User: A phenylalanine sits on a helix of this target, a MurR/RpiR family transcriptional regulator from Shinella. How does this nanobody meet it?

Target: MPTIQKLKEQIARGEHSFGVEQQRALSLLFDHPDVAAFGRLPSVANRCGVSQTTIVHLAKKAGFLGFKEMRAAFQRHLLERSSYCSPQGSVD

Starting nanobody: QVQLQESGGGLVQAGGSLRLSCAASGNTSSIKAIGWYRQAPGKEREFVAAILRRGKTFYADSVKGRFTISRDNAKNTVYLQMNSLKPEDTAVYYCASNFQEYWGQGTQVTVSS

Co-folded model of the target and the binder:
């Protein structure tokens, strides 16, 4: 299972090919990791403005088994970054 | 391994306030986050608020500005202060540790108009 930081690095190196909707959803989730970390599949899809199928497919393309594994990666990401927390978390 | 017990629910008029408590016991050193979720009849359980071990807080948009999550480490207890309550806040409220790993039994909050 990739970490969120490793996934970002892979994308920056061009190692993934995401469709337009998937790129938009990932950009939102990277900017607001709490959306994935605390959400269920329907609410995440709604917040990203895409279908649930789009979320599942982007998770698999990113190297996760499915949405639940991607959610766990975002949860870990939040815990790792909590030592650098700032009031900006309130701009959700 | 972790036990969570909610308390403080009840009946309150719209505009009123309640404070929910989530007392943790067992292997509390393993707890990295405590969150509140709620479930109204016929609806999915939804995220309300969370606090991480190092103190960062998160809120659902629907409660931001009205609810405040806080922690008392000496008591292993997390609180949800709910102000300006609305009928749509009516639900069973659950606390959960480590992003839904362990759950409490729930406490009913009913907001009457």
């Amino acid at each position: 299972m990739p970490t969120i930081q490793k996934l970002k690095e892979q994308i920056a190196r061009g190692e993934h090919s995401f469709g337009v909707e998937q790129q938009r959803a990932l950009s939102l989730l990277f900017d607001h990791p709490d959306v994935a970390a605390f959400g269920r599949l329907p609410s995440v899809a709604n917040r990203c403005g895409v279908s649930q199928t789009t979320i599942v497919h982007l998770a698999k393309k990113a190297g996760f088994l499915g949405f639940k594994e991607m959610r766990a990666a975002f949860q870990r990401h939040l815990l790792e970054r909590s030592s650098y927390c700032s009031p900006q978390g309130s701009v959700d | 391994q972790v036990q969570l017990q909610e308390s403080g629910g009840g009946l309150v008029q719209a505009g009123g306030s309640l404070r929910l408590s989530c007392a943790a016991s067992g292997n509390t050193s393993s707890i990295k986050a405590i969150g509140w979720y709620r479930q109204a009849p016929g609806k999915e359980r939804e995220f309300v608020a969370a606090i991480l071990r190092r103190g960062k807080t998160f809120y659902a948009d629907s409660v931001k500005g009205r609810f405040t999550i806080s922690r008392d480490n000496a008591k292993n207890t997390v609180y949800l202060q709910m102000n300006s309550l609305k009928p749509e806040d009516t639900a069973v409220y659950y606390c959960a540790s480590n992003f839904q790993e362990y759950w409490g039994q729930g406490t009913q909050v009913t907001v009457s108009s």

Advisor: The binder's Phe47, Ala50, Phe58 and Phe99 surround that residue, target Phe38, while its loops also reach target Leu78, Leu79 and Ser82. Numbering is sequential along each chain. All structures and binding effects here are model predictions, and experiments might disagree.

User: Binder Ala50, in CDR2, rests against target Phe38. Does p.Ala50Phe make the binder stickier?

Advisor: No, it is predicted to be less sticky. Phe50 still meets Phe38, but the binder shifts, and its Asn98 reaches target Leu79. The ring probably needs more room than this spot offers.

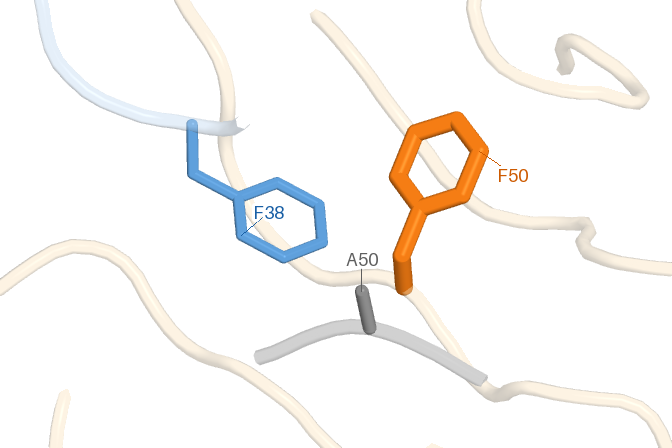
The p.Ala50Phe edit beside target Phe38, with the old side chain gray, the new one orange and target residues blue. Here and below, any dashes link polar atoms that lie close in one sampled model; the text counts only contacts that most of the models share.

User: In CDR3, binder Phe99 nestles among target Ala37, Phe38, Gln75, Leu78 and Leu79, while Gln100 grazes Phe38. Should p.Phe99Tyr/p.Gln100Pro go into affinity maturation?

Advisor: No; it seems to undermine predicted binding. The variant has no reliable docking position. The added hydroxyl or a stiffened loop could be responsible.

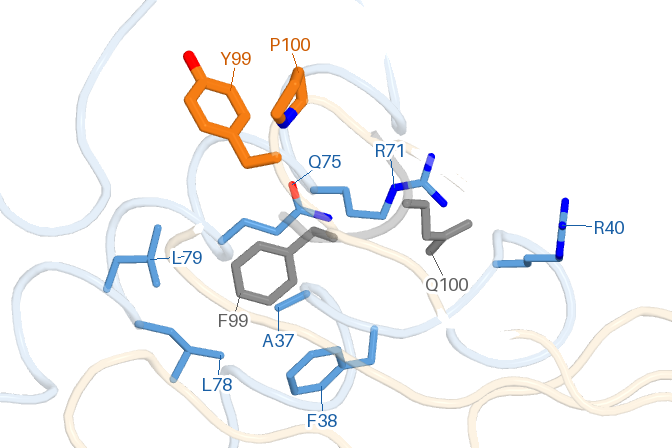
The p.Phe99Tyr/p.Gln100Pro variant overlaid on the earlier pose, near target Phe38, Gln75 and Leu79.

User: Binder Phe58, in CDR2, lies against target Asp34 and Phe38, and Phe99 occupies the patch between Phe38 and Leu79. Does p.Phe58Lys/p.Phe99Lys reduce affinity?

Advisor: Yes, predicted affinity falls sharply, and no convincing complex forms. Replacing both rings with charged chains probably strips away hydrophobic packing around Phe38.

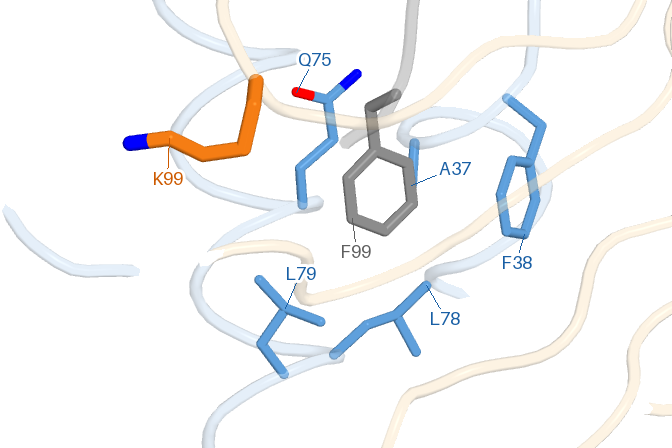
The p.Phe99Lys edit overlaid on the earlier pose, near target Phe38, Leu78 and Leu79.

User: Binder Leu52, in CDR2, touches target Ser82. How does p.Leu52Pro compare with the best design so far?

Advisor: It probably underperforms by a wide margin, and its placement is uncertain. Proline lacks a backbone NH and may distort the loop.

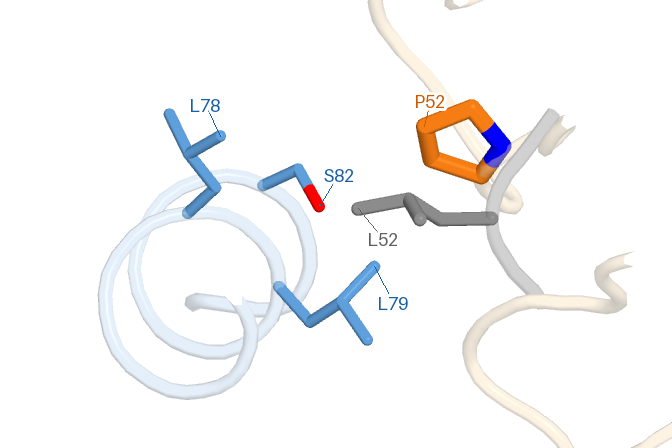
The p.Leu52Pro edit near target Leu78, Leu79 and Ser82.

User: Binder Lys32, in CDR1, shares target Leu79 with Phe99. Does p.Lys32Pro/p.Phe99Ile make the binder stickier?

Advisor: No, it is modelled as less sticky. Pro32 keeps Leu79, and binder Lys56 reaches target Asp92, but Ile99 holds only Gln75 and Leu79. Isoleucine may be too short to span the patch, though proline could contribute too.

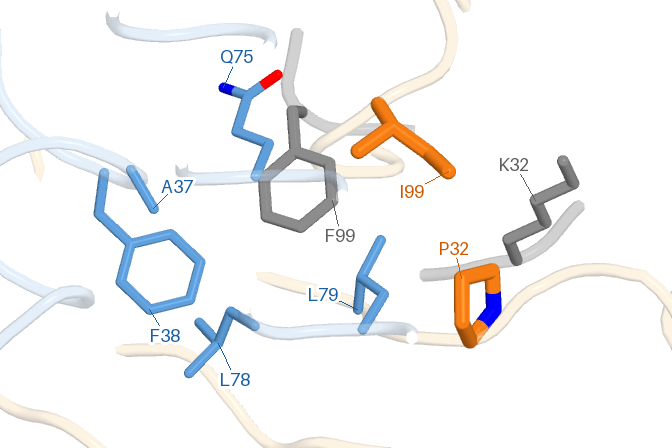
The p.Lys32Pro/p.Phe99Ile edits near target Phe38, Gln75 and Leu79.

User: Should p.Phe99Tyr alone, at the ring bridging target Phe38 and Leu79, go into maturation?

Advisor: No; predicted binding suffers. Tyr99 retains target Gln75 and Leu79 but loses Ala37, Phe38 and Leu78. This largely nonpolar patch apparently accommodates a hydroxyl poorly.

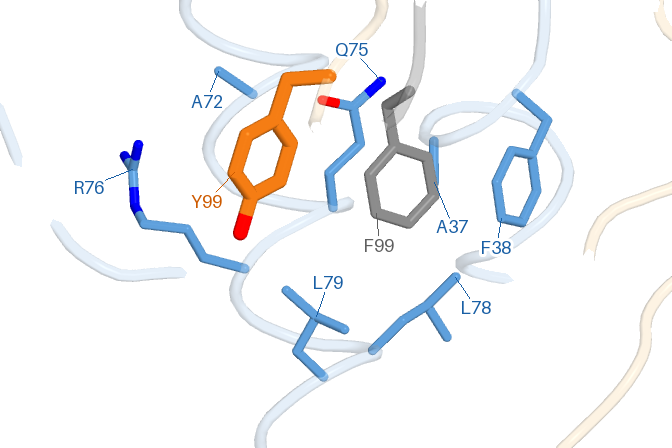
The p.Phe99Tyr edit among target Ala37, Phe38, Gln75, Leu78 and Leu79.

User: Binder Arg54, in CDR2, leans on target Ser82. Does p.Arg54Gln reduce affinity?

Advisor: No, predicted affinity stays about the same. The binder shifts, and Gln54 adds a hydrogen bond to Ser82, perhaps merely replacing one with water. The starting design remains the best so far.

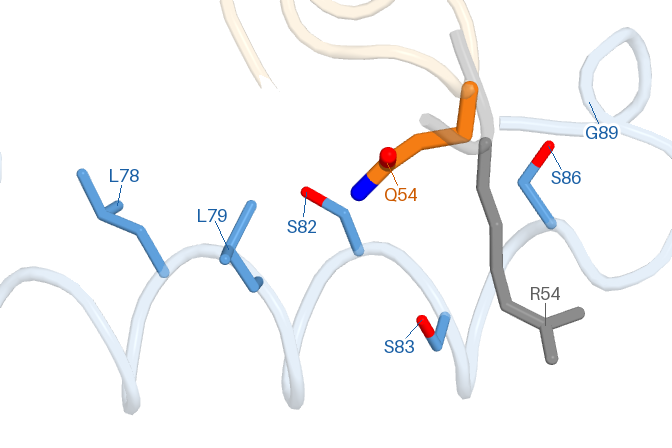
The p.Arg54Gln edit near target Ser82 and Ser83.

User: Binder Lys32 lies against target Leu79. How does p.Lys32Thr compare?

Advisor: It probably outperforms the starting design and is carried forward. Thr32 keeps Leu79 as the binder resettles. A short, uncharged side chain may suit this leucine better, though the contacts alone don't explain the gain.

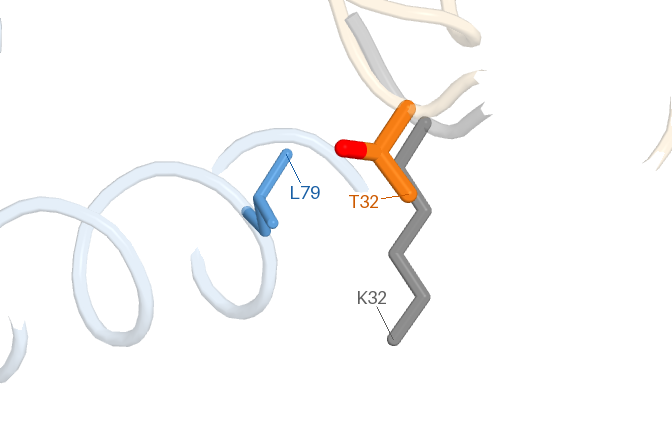
The p.Lys32Thr edit beside target Leu79.

User: Binder Ala50 touches target Phe38, and Phe58 now covers Asp34, Phe38 and Leu78. Does p.Ala50Ser/p.Phe58Tyr make the binder stickier?

Advisor: Yes, it is predicted to be stickier, and both edits stay. The new residues keep the same partners. Elsewhere, binder Gln100 hydrogen-bonds to target Gln75, and binder Glu44 forms a salt bridge with target Arg40, which is no longer close to the like-charged binder Arg45. These indirect changes may explain the gain, but neither edit can be credited alone.

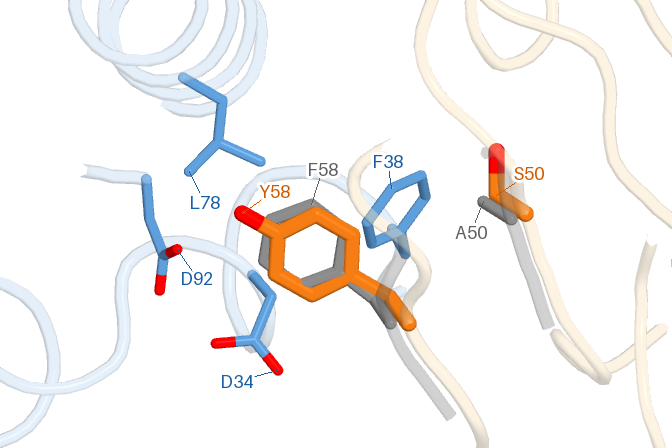
The p.Ala50Ser/p.Phe58Tyr edits near target Asp34, Phe38 and Leu78.

User: Binder Leu52 now sits against target Leu78. Should p.Leu52Phe go into maturation?

Advisor: No; it seems to undermine predicted binding badly. Phe52 reaches target Phe38 and Ser82 as well as Leu78, but binder Tyr58 loses Leu78, Arg54 loses Ser83, and Gln100 loses its bond to Gln75. Despite some new contacts, the bulkier ring seems to unseat its neighbours.

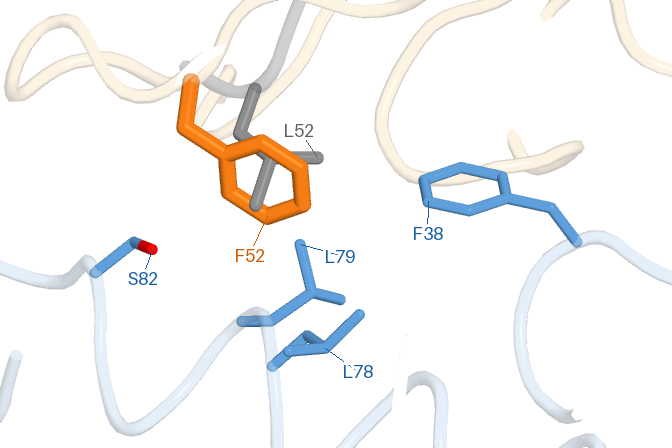
The p.Leu52Phe edit among target Phe38, Leu78, Leu79 and Ser82.

User: Binder Tyr58 covers target Asp34, Phe38 and Leu78, while Phe99 meets Ala37, Phe38, Gln75 and Leu79. Does p.Tyr58Asp/p.Phe99Tyr reduce affinity?

Advisor: Yes, steeply in the prediction, leaving no dependable pose. Tyr99 is already unfavorable alone, and Asp58 removes a ring while possibly repelling target Asp34.

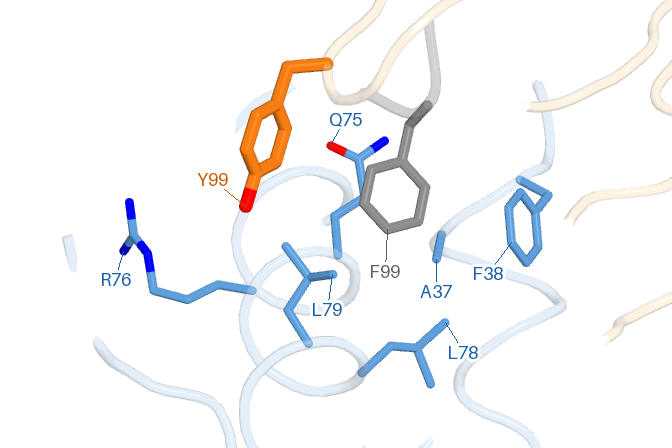
The p.Phe99Tyr edit overlaid on the earlier pose, near target Phe38, Gln75 and Leu79.

User: How does p.Leu52Arg, replacing the leucine against target Leu78, compare with the best design so far?

Advisor: It probably falls far short, with no well-defined docking. A long, charged side chain is likely a poor partner for this greasy surface.

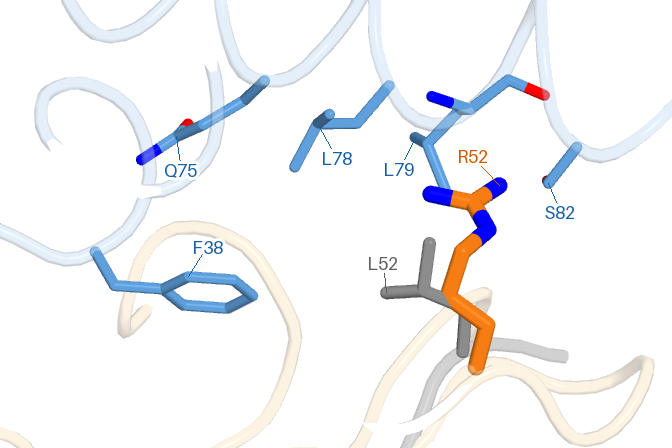
The p.Leu52Arg edit overlaid on the earlier pose, near target Phe38, Leu78 and Leu79.

User: Binder Thr32 touches target Leu79, and Gln100 hydrogen-bonds to Gln75 and the Ala37 backbone. Does p.Thr32Lys/p.Gln100Gly make the binder stickier?

Advisor: No, it is predicted to be much less sticky. Lys32 keeps Leu79 and adds a backbone hydrogen bond with target Ser82, but Gly100 holds nothing steadily. The binder shifts, pulling its Ser50 off Phe38 and Leu52 off Leu78. Losing glutamine's bonds and undoing the helpful threonine plausibly both matter.

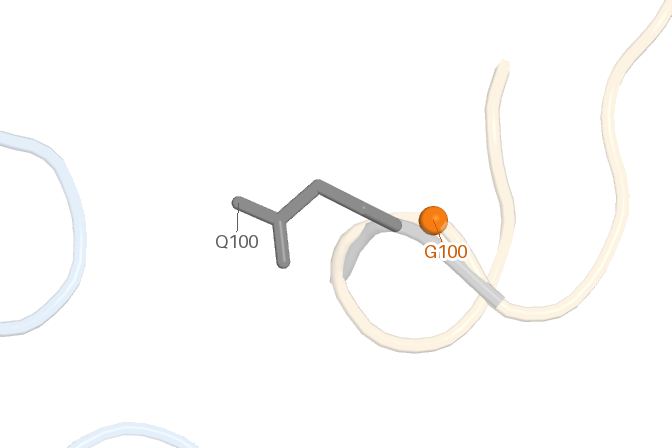
The p.Gln100Gly edit, with the old binder overlaid on the new pose and no target residue close enough to draw.

User: Binder Ile34, in CDR1, has no lasting target contact, and Ser50 touches target Phe38. Should p.Ile34Met/p.Ser50Gly go into maturation?

Advisor: Yes; it seems to boost predicted binding and becomes the best design so far. Met34 also stays clear of the target, and Gly50 only brushes Phe38. Binder Tyr37 gains a hydrogen bond to the Phe38 backbone and Gln100 reaches target Arg71, although the Glu44 salt bridge disappears. Glycine may let Phe38 settle closer, or methionine may act from within the fold.

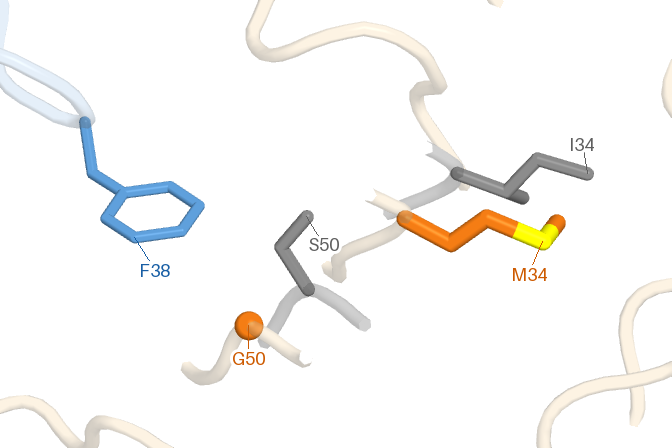
The p.Ile34Met/p.Ser50Gly edits, with target Phe38.

User: Binder Leu52 now touches target Phe38 and Leu78, both also contacted by Phe99. Does p.Leu52Asn/p.Phe99Tyr reduce affinity?

Advisor: Yes, modelled affinity drops greatly, and the binder finds no clear position. Both edits bring polar groups to a hydrophobic surface, probably compounding the known cost of Tyr99.

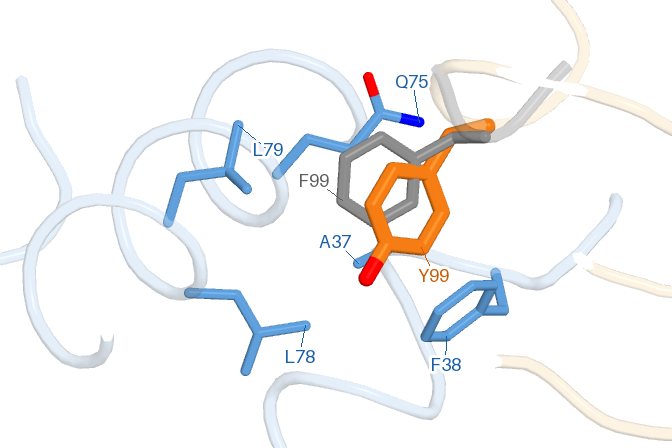
The p.Phe99Tyr edit overlaid on the earlier pose, near target Ala37, Phe38 and Leu78.

User: Binder Leu52 and Tyr58 share target Phe38 and Leu78, with Tyr58 also on Asp34. How does p.Leu52Thr/p.Tyr58Asp compare?

Advisor: It probably underperforms severely, and no trustworthy complex emerges. Smaller, more polar side chains presumably leave Phe38 and Leu78 uncovered, and Asp58 again brings negative charge toward Asp34.

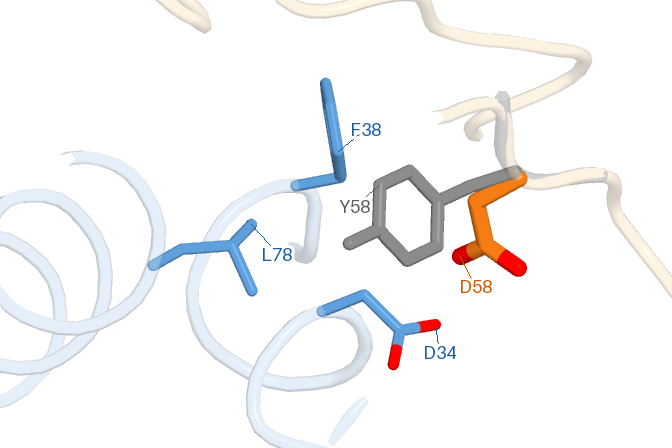
The p.Tyr58Asp edit overlaid on the earlier pose, near target Asp34, Phe38 and Leu78.

User: Binder Gly50 just skims target Phe38. Does p.Gly50Pro make the binder stickier?

Advisor: No, far less sticky by prediction. Pro50 presses on Phe38, but binder Tyr37 and Gln100 lose their hydrogen bonds to the backbones of target Phe38 and Ala37, respectively. Binder Arg45 again approaches target Arg40. Proline may crowd Phe38 or distort the strand.

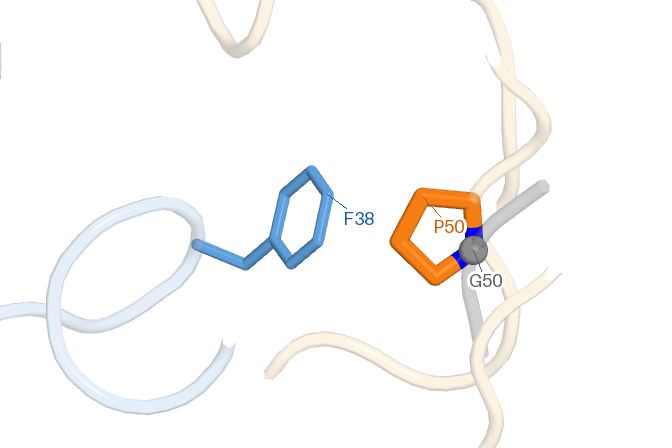
The p.Gly50Pro edit beside target Phe38.

User: Binder Leu52 and Tyr58 still cover target Phe38 and Leu78. Should p.Leu52Ile/p.Tyr58Phe go into maturation?

Advisor: It is optional; predicted binding seems unaffected, and the pair is not carried forward. Ile52 keeps Leu78 and trades Phe38 for target Leu79 and Ser82, while Phe58 keeps tyrosine's partners. The hydroxyl looks dispensable, unless the edits offset each other.

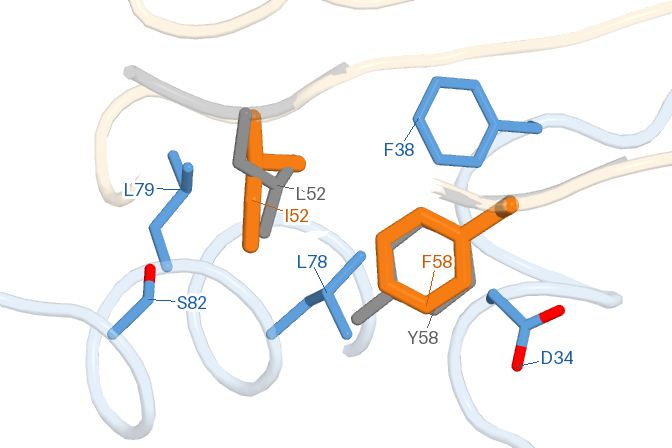
The p.Leu52Ile/p.Tyr58Phe edits near target Asp34, Phe38, Leu78 and Leu79.

User: Which design is best overall?

Advisor: The one carrying p.Lys32Thr/p.Ile34Met/p.Ala50Gly/p.Phe58Tyr, which has a confidently modelled interface and is predicted to bind far better than the start.

Final nanobody: QVQLQESGGGLVQAGGSLRLSCAASGNTSSITAMGWYRQAPGKEREFVAGILRRGKTYYADSVKGRFTISRDNAKNTVYLQMNSLKPEDTAVYYCASNFQEYWGQGTQVTVSS

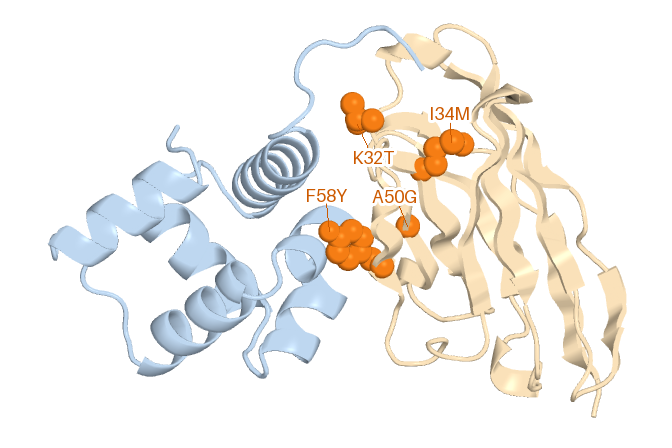
The final complex, with the target pale blue, the binder pale orange and side chains that differ from the start as orange spheres.

User: What does this target want from a binder?

Advisor: The predictions favor close hydrophobic cover over target Phe38, Leu78 and Leu79. On the binder, that means phenylalanine at 99, an aromatic ring at 58 and leucine or possibly isoleucine at 52, supported by framework Phe47. They favor a very small residue at 50, and threonine over lysine at 32. Binder Tyr37 and Gln100 add hydrogen bonds to the target backbone at Ala37 and Phe38, with Gln100 also bonding to Gln75. Position 54 accepts arginine or glutamine.

They disfavor proline or a large ring at 50 and 52, charge at 52, and even an added hydroxyl at 99. Charge at 58 or 99 also looks costly, though it appears only in paired edits. Extra contacts at one position are no gain if they displace those around it.